Side-chain preferences of a minibinder against the UPF0102 protein BSR29_06145

A proline, set in a loop between two strands, marks one side of the binding site on the UPF0102 protein BSR29_06145 from Boudabousia liubingyangii. A helix bearing both aliphatic and charged side chains forms the other side. The starting binder had 63 residues and three helices.

Target sequence: MKNQRVPKHNQKVGALGEELAARVLTKSDWKVVDRNWNCKYGEIDLIAERSGALAFVEVKTRLSTGSGSGAGQVNARKIRNLKRAISTYLEQEKPNDFYRLQMLVCEVHFCRNNPIPQVSIYRIEGF

Starting binder: MTKEERKEYREIIIEIYGLTKSEFKKFLAYLKEKAKSYKDVDGFSFTDKKLFKEFVEILEEEQ

Structure prediction before any mutation:
């Protein structure tokens, strides 16, 4: 099977998923305060605030016919890197603030058989 | 969201669903029509109606 040569296409699909995720979060009373925040440990897709809580959101966008969403598809290495990136963000952007911290996964699934994307948000336990 | 980002999002949807420009207009009209119910968005599920509205807002030109 030949690899696709359309990296901009994949980036734009991800960006669409992130935009939809941001709107879903906003409708759940979160205020999105940063997007695509980068450091040497990786990228944080969305960062949102709500009443003394600060959520760090990983957005996963899929195009398919019929894969089920999987809570826990974020592996331990990804979680470790996210924790390091989160610590860096807090030191740089929120050095004097105290927040209740949450890590969320937002799965956005576009399926050709359904004009409505499927959107699910899961909290990662133990964060 | 910028005008250029909206244009790009429309192009992506057209490619995902294999639509012509005429079919995209029908696709968008369908999304607008299928809004049915509104339910609490707190927590981790959404009603189709709220998701229809957000998806339409991403794709529709606001001129």
């Amino acid at each position: 099977m030949k690899n696709q040569r359309v990296p901009k296409h994949n980036q734009k699909v991800g960006a669409l998923g992130e935009e939809l995720a941001a709107r879903v979060l906003t409708k759940s009373d979160w205020k999105v305060v940063d997007r695509n925040w980068n450091c040497k440990y990786g990228e944080i897709d969305l960062i949102a605030e709500r009443s003394g809580a600060l959520a760090f959101v990983e957005v996963k966008t899929r195009l398919s016919t019929g894969s089920g969403s999987g809570a826990g598809q974020v592996n331990a290495r990804k979680i470790r890197n996210l924790k390091r990136a989160i610590s860096t963000y807090l030191e740089q952007e929120k050095p004097n603030d105290f927040y209740r911290l949450q890590m969320l996964v937002c799965e956005v699934h576009f399926c050709r058989n359904n004009p409505i994307p499927q959107v699910s948000i899961y909290r990662i336990e133990g964060f | 969201m910028t005008k250029e980002e909206r244009k790009e999002y429309r192009e992506i949807i057209i490619e995902i669903y294999g639509l012509t420009k005429s079919e995209f207009k029908k696709f968008l009209a369908y999304l607008k029509e299928k809004a049915k119910s509104y339910k609490d968005v707190d927590g981790f599920s959404f009603t189709d109606k709220k998701l229809f509205k957000e998806f339409v807002e991403i794709l529709e030109e606001e001129q």

All structures and binding outcomes described here were computed by structure prediction, and none was measured. Each variant was made from, and compared with, the best design so far, called the working design. All mutations were in the binder.

Asp48Asn altered a helix 3 residue that had no consistent contact with the target. Predicted affinity rose, and the variant became the working design. Asn48 hydrogen-bonded to the backbone of target Val119, while binder Lys50 gained contacts with target Val24 and Ser28. The amide, which can donate hydrogen bonds as well as accept them, probably suited this strand better than a carboxylate.

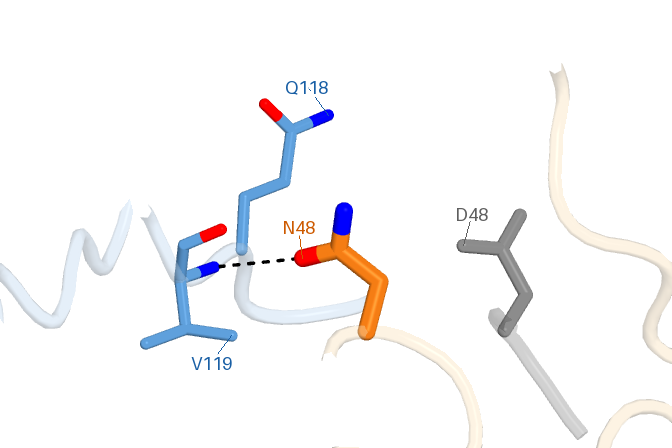
Asp48Asn near target Gln118 and Val119, with the old binder overlaid on the new pose; in the close-ups, old side chains are gray, new ones orange and target residues blue. Each close-up shows one of several predicted models, with close polar atoms joined by dashes; the text follows the consensus of the predictions, so the two can differ.

Phe52Tyr/Ile58Val changed two helix 3 residues, the first resting on target Ile116 and the second on Leu16, Leu20 and Arg23. The pair was predicted to destabilize the complex and was discarded. Tyr52 still met Ile116, but Val58 reached only Arg23. Uncovering the leucines may have been costly, although the added hydroxyl could also have contributed.

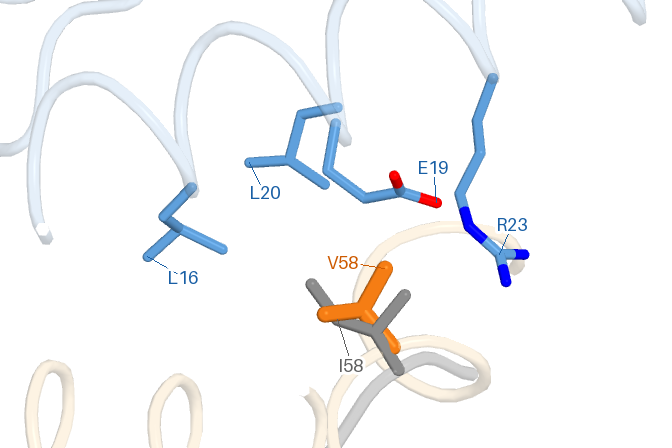
Ile58Val with target Leu16, Glu19, Leu20 and Arg23.

Leu31Phe enlarged a helix 2 side chain lying against target Pro115. The predicted effect was negative, so leucine stayed. Phe31 touched both Pro115 and Ile116, but binder Ile13 lost target Phe110, and binder Tyr17 lost its hydrogen bond to the Asn114 backbone. The bulkier ring may have displaced its neighbours.

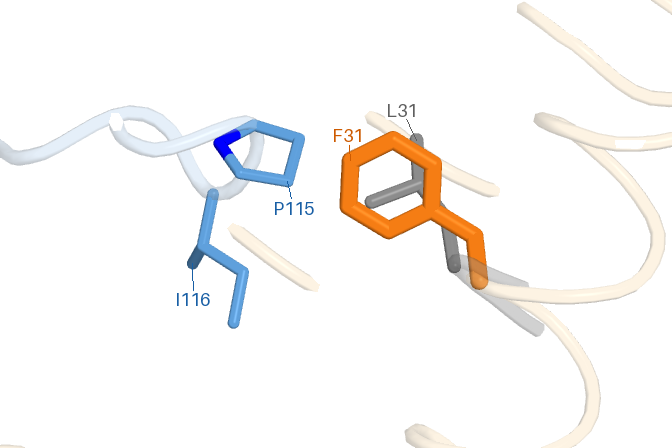
Leu31Phe with target Pro115 and Ile116.

Phe27Lys placed a charge at another helix 2 position touching target Pro115. It was predicted to diminish binding and was not kept. The lysine still reached the proline, but binder Tyr30 no longer did. A flexible, charged chain probably cradled the proline less well than an aromatic ring.

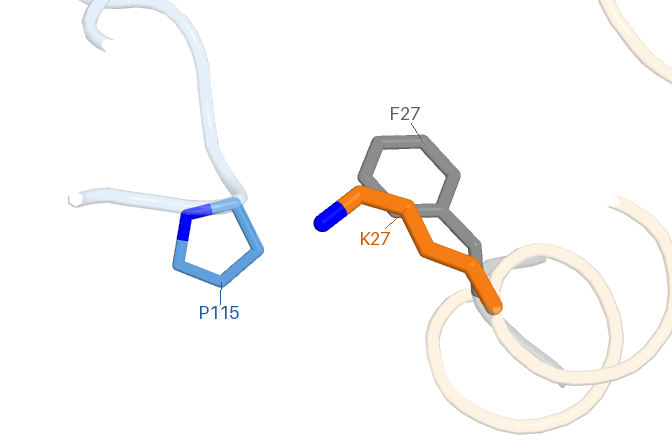
Phe27Lys with target Pro115.

Met1Phe/Glu15Met replaced the binder's first residue, which grazed target Arg23, and a helix 1 glutamate in marginal contact with target His9 and Arg112. Predicted affinity fell steeply, and the variant was rejected. It could not be placed reliably on the target, and such light original contacts did not explain the loss.

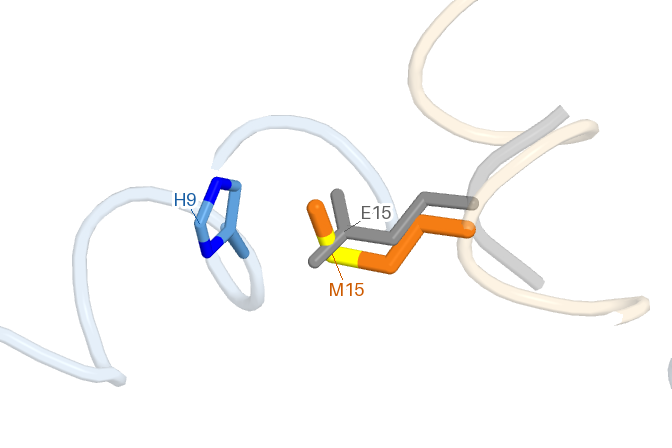
Glu15Met with target His9.

Gly18Tyr/Glu54Ser changed a loop glycine that brushed target Arg112 and a helix 3 glutamate that lay against Arg23 and Lys27, forming a salt bridge with the arginine. The variant was predicted to diminish binding and was set aside. Its binding mode was uncertain. Losing either the charge pair or the glycine's backbone freedom could have been responsible.

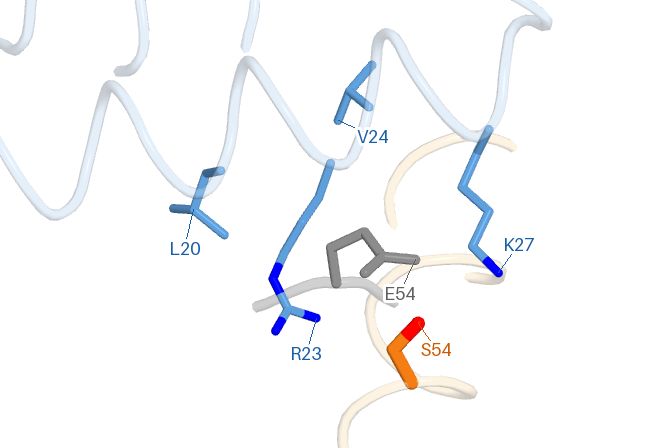
Glu54Ser, overlaid on the earlier pose, with target Leu20, Arg23, Val24 and Lys27.

Tyr17Phe removed the hydroxyl from a helix 1 residue that contacted target Arg112 and Pro115 and hydrogen-bonded to the Asn114 backbone. Predicted affinity fell, and tyrosine was retained. No dependable pose emerged, but the result suggested that a polar tip suited this loop.

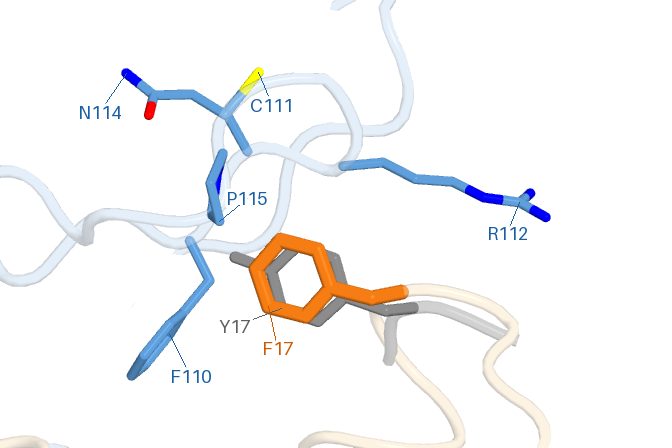
Tyr17Phe with target Phe110, Cys111, Arg112, Asn114 and Pro115.

Tyr9Arg/Phe27Leu removed two rings, one in helix 1 against target Leu16 and Glu19, the other against Pro115. Together they were predicted to destabilize the complex severely and were dropped. The binder's placement was unreliable. Both rings may have supplied useful flat surfaces, but their contributions could not be separated.

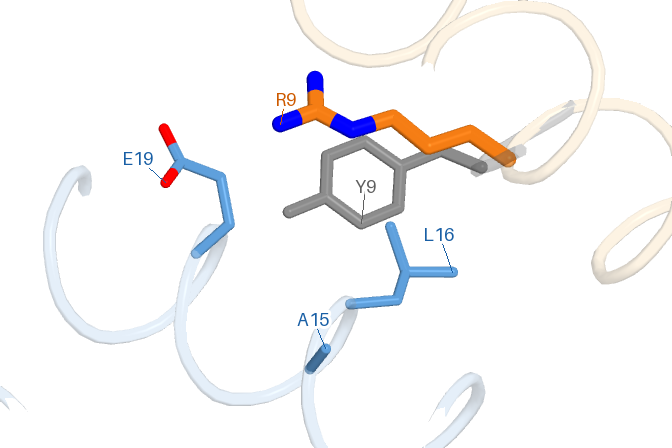
Tyr9Arg with target Ala15, Leu16 and Glu19.

Phe52Leu shrank the side chain resting on target Ile116. It was predicted to boost binding and entered the working design. Leu52 kept that contact, while elsewhere binder Tyr9 gained target Ala15 and binder Asn48 lost its hydrogen bond. The same shifts had accompanied Phe52Tyr/Ile58Val, so they did not explain the gain. Leucine may simply have fitted better than a ring.

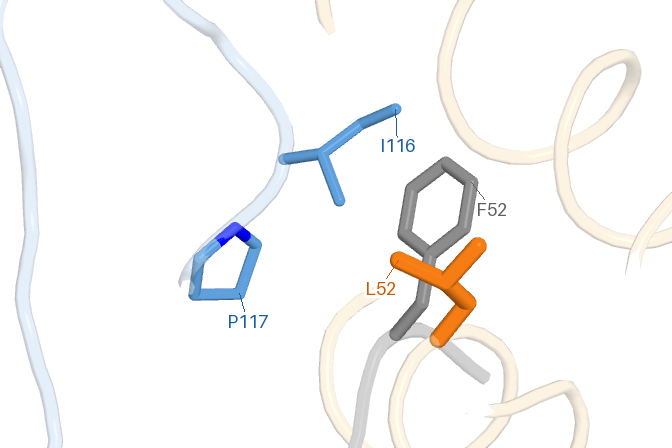
Phe52Leu with target Ile116 and Pro117.

Tyr9His put a smaller ring where tyrosine covered target Ala15, Leu16 and Glu19. Predicted affinity was essentially unchanged, and the working design stood. The histidine kept Ala15 and Leu16 but lost Glu19, suggesting that a compact ring sufficed here.

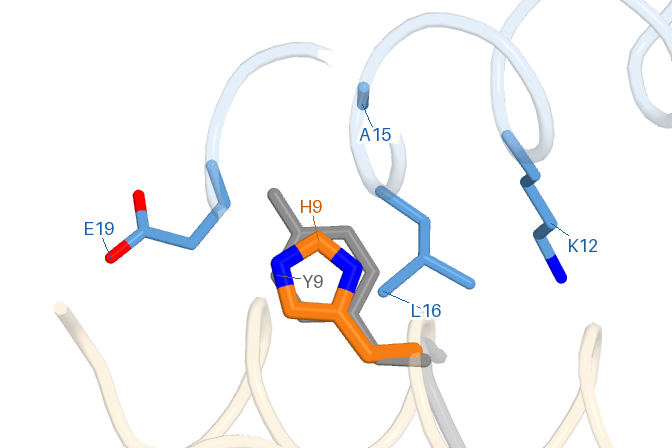
Tyr9His with target Lys12, Ala15, Leu16 and Glu19.

Glu54Asp/Phe55Met shortened the acid paired with target Arg23 and replaced the adjacent ring, which touched Leu20, Phe110 and Pro117. The predicted effect was strongly negative, and neither mutation was kept. Asp54 formed salt bridges with both Arg23 and Lys27, whereas Met55 retained only Pro117. Lost hydrophobic packing seemed the likelier cause, though neither change was tested alone.

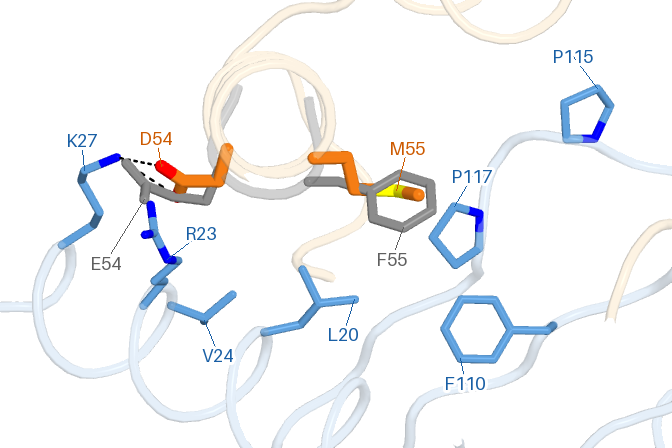
Glu54Asp/Phe55Met with target Leu20, Arg23, Val24, Lys27, Phe110, Pro115 and Pro117.

Tyr9His/Thr47Ile combined the histidine over target Ala15, Leu16 and Glu19 with replacement of a helix 3 threonine that hydrogen-bonded to the backbone of Pro117 and Val119. The pair was predicted to stabilize the complex and was carried forward. The histidine kept the tyrosine's partners, Ile47 nestled against target Val24, Val119 and Ile121, and Asn48 regained its hydrogen bond. Since Tyr9His alone had been neutral, the gain probably came from isoleucine covering this nonpolar patch.

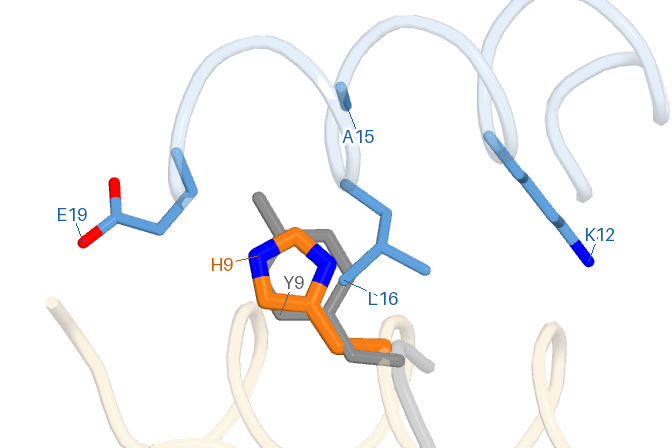
Tyr9His in the double variant, with target Lys12, Ala15, Leu16 and Glu19.

Ile12Thr/Ile14Met changed two helix 1 residues, the first touching target His9, Lys12, Val13 and Leu16, the second lacking a regular partner. Predicted affinity held roughly level, and the variant was not adopted. Thr12 kept only Lys12 and Val13, and Met14 made no lasting contact. This edge of the interface appeared tolerant.

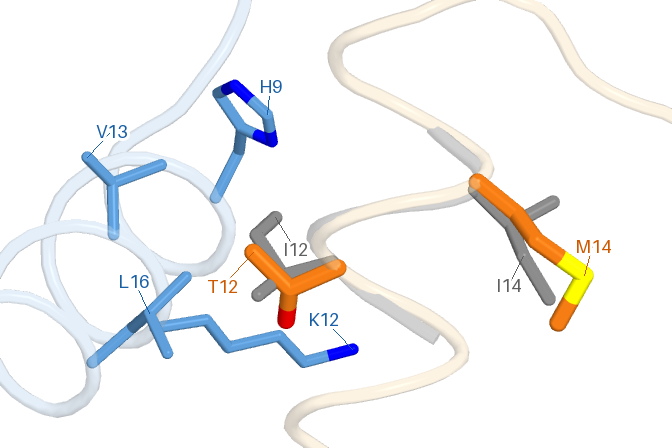
Ile12Thr/Ile14Met with target His9, Lys12, Val13 and Leu16.

Ile13Val/Lys50Ile trimmed a helix 1 residue touching target Leu16 and Phe110 and replaced a helix 3 lysine that lay along target Lys27, hydrogen-bonding to its backbone and to Ser28. Predicted affinity rose, and both mutations joined the working design. The new valine only skimmed Leu16, while Ile50 contacted target Val24 and Lys27. Binder Glu54 regained a salt bridge to Lys27, and Tyr17 reached target Phe110 but lost its bond to Asn114, which was apparently dispensable here. Exchanging a positive charge beside Lys27 for nonpolar surface may have helped, although neither mutation was isolated.

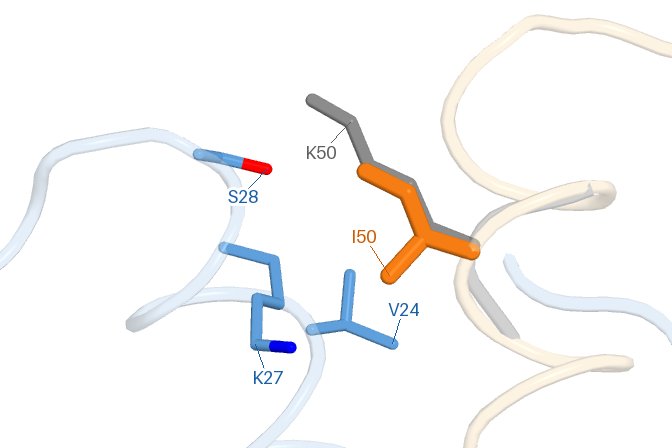
Lys50Ile with target Val24, Lys27 and Ser28.

Tyr17Val/Ile58Glu removed the ring against target Phe110, Arg112 and Pro115 and put a charge where isoleucine met Leu20 and Arg23. The variant was predicted to diminish binding sharply and was abandoned. No trustworthy pose was obtained. Valine may have been too short to reach the loop, and glutamate may have been ill suited to Leu20 despite the nearby arginine.

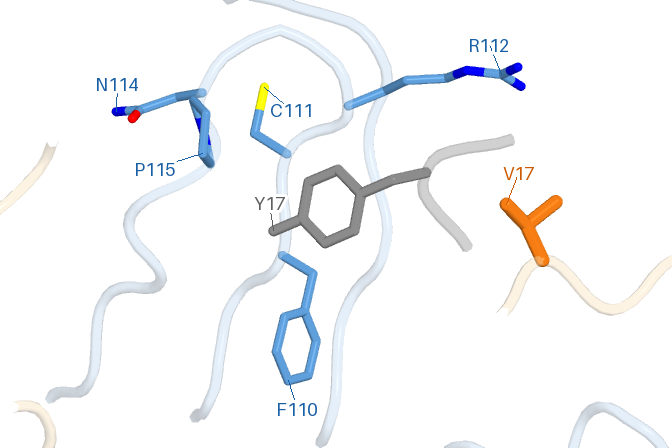
Tyr17Val, overlaid on the earlier pose, with target Phe110, Cys111, Arg112, Asn114 and Pro115.

Glu57Asp shortened another helix 3 acid that formed a salt bridge with target Arg23. The predicted effect was neutral, so glutamate remained. Asp57 preserved the bridge, suggesting that the arginine could accommodate either length.

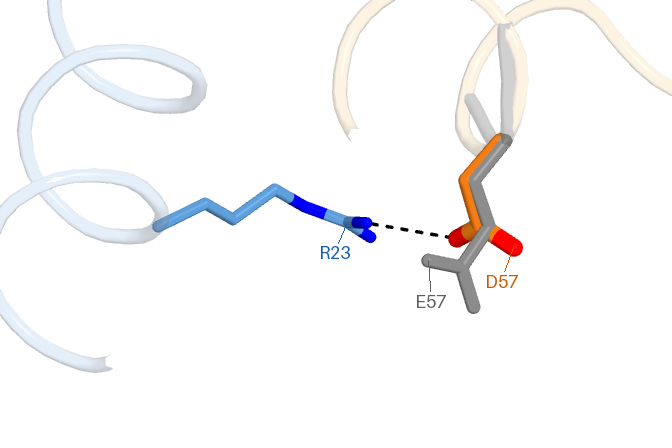
Glu57Asp with target Arg23.

Phe55Asn/Glu57Leu made the position against target Leu20, Phe110 and Pro117 polar and removed an acidic partner of Arg23. Predicted affinity dropped markedly, and the variant was rejected. Its position on the target was poorly defined. Either loss could have mattered, although the result echoed that of Glu54Asp/Phe55Met, which also lacked this ring.

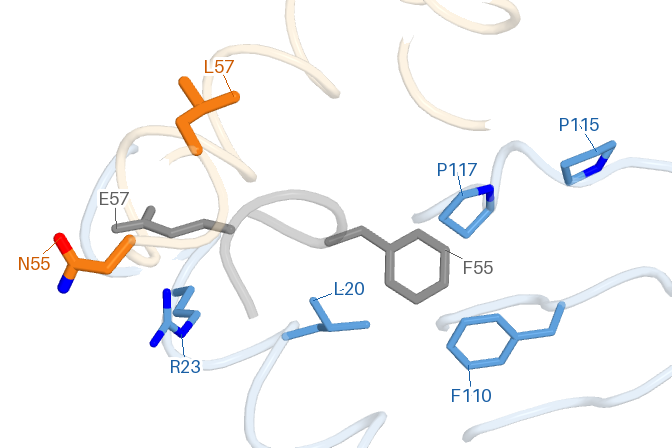
Phe55Asn/Glu57Leu, overlaid on the earlier pose, with target Leu20, Arg23, Phe110, Pro115 and Pro117.

The best design overall carried Tyr9His/Ile13Val/Thr47Ile/Asp48Asn/Lys50Ile/Phe52Leu. It was predicted to bind far better than the starting binder, with a confidently modelled interface.

Final binder: MTKEERKEHREIVIEIYGLTKSEFKKFLAYLKEKAKSYKDVDGFSFINKILLKEFVEILEEEQ

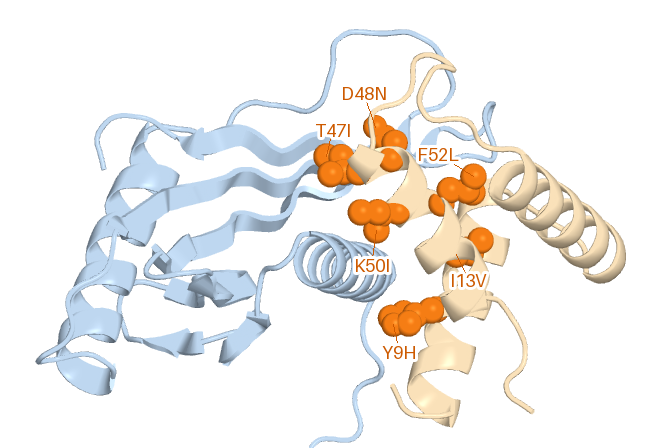
The final complex, with the target pale blue, the binder pale orange and side chains differing from the start shown as orange spheres.

Taken together, the predictions favored a largely hydrophobic interface carried by binder helix 3. They preferred isoleucine at position 47 against target Val24, Val119 and Ile121, asparagine at 48 beside the Val119 backbone, and leucine at 52 against Ile116. Support for Ile50, Phe55 and Ile58 along the target helix came only from paired mutations, and Leu51, central to this surface, was never varied. Around target Pro115, the preferred binder residues were Tyr17, Phe27 and Leu31. Acids at 54 and 57 complemented target Arg23, with aspartate acceptable at 57, while position 9 accepted tyrosine or histidine. The predictions argued against a charge at 27, extra bulk at 31 and loss of the hydroxyl at 17. More tentatively, they disfavored removing the ring at 55, shortening or charging position 58, and giving up the acids that faced Arg23.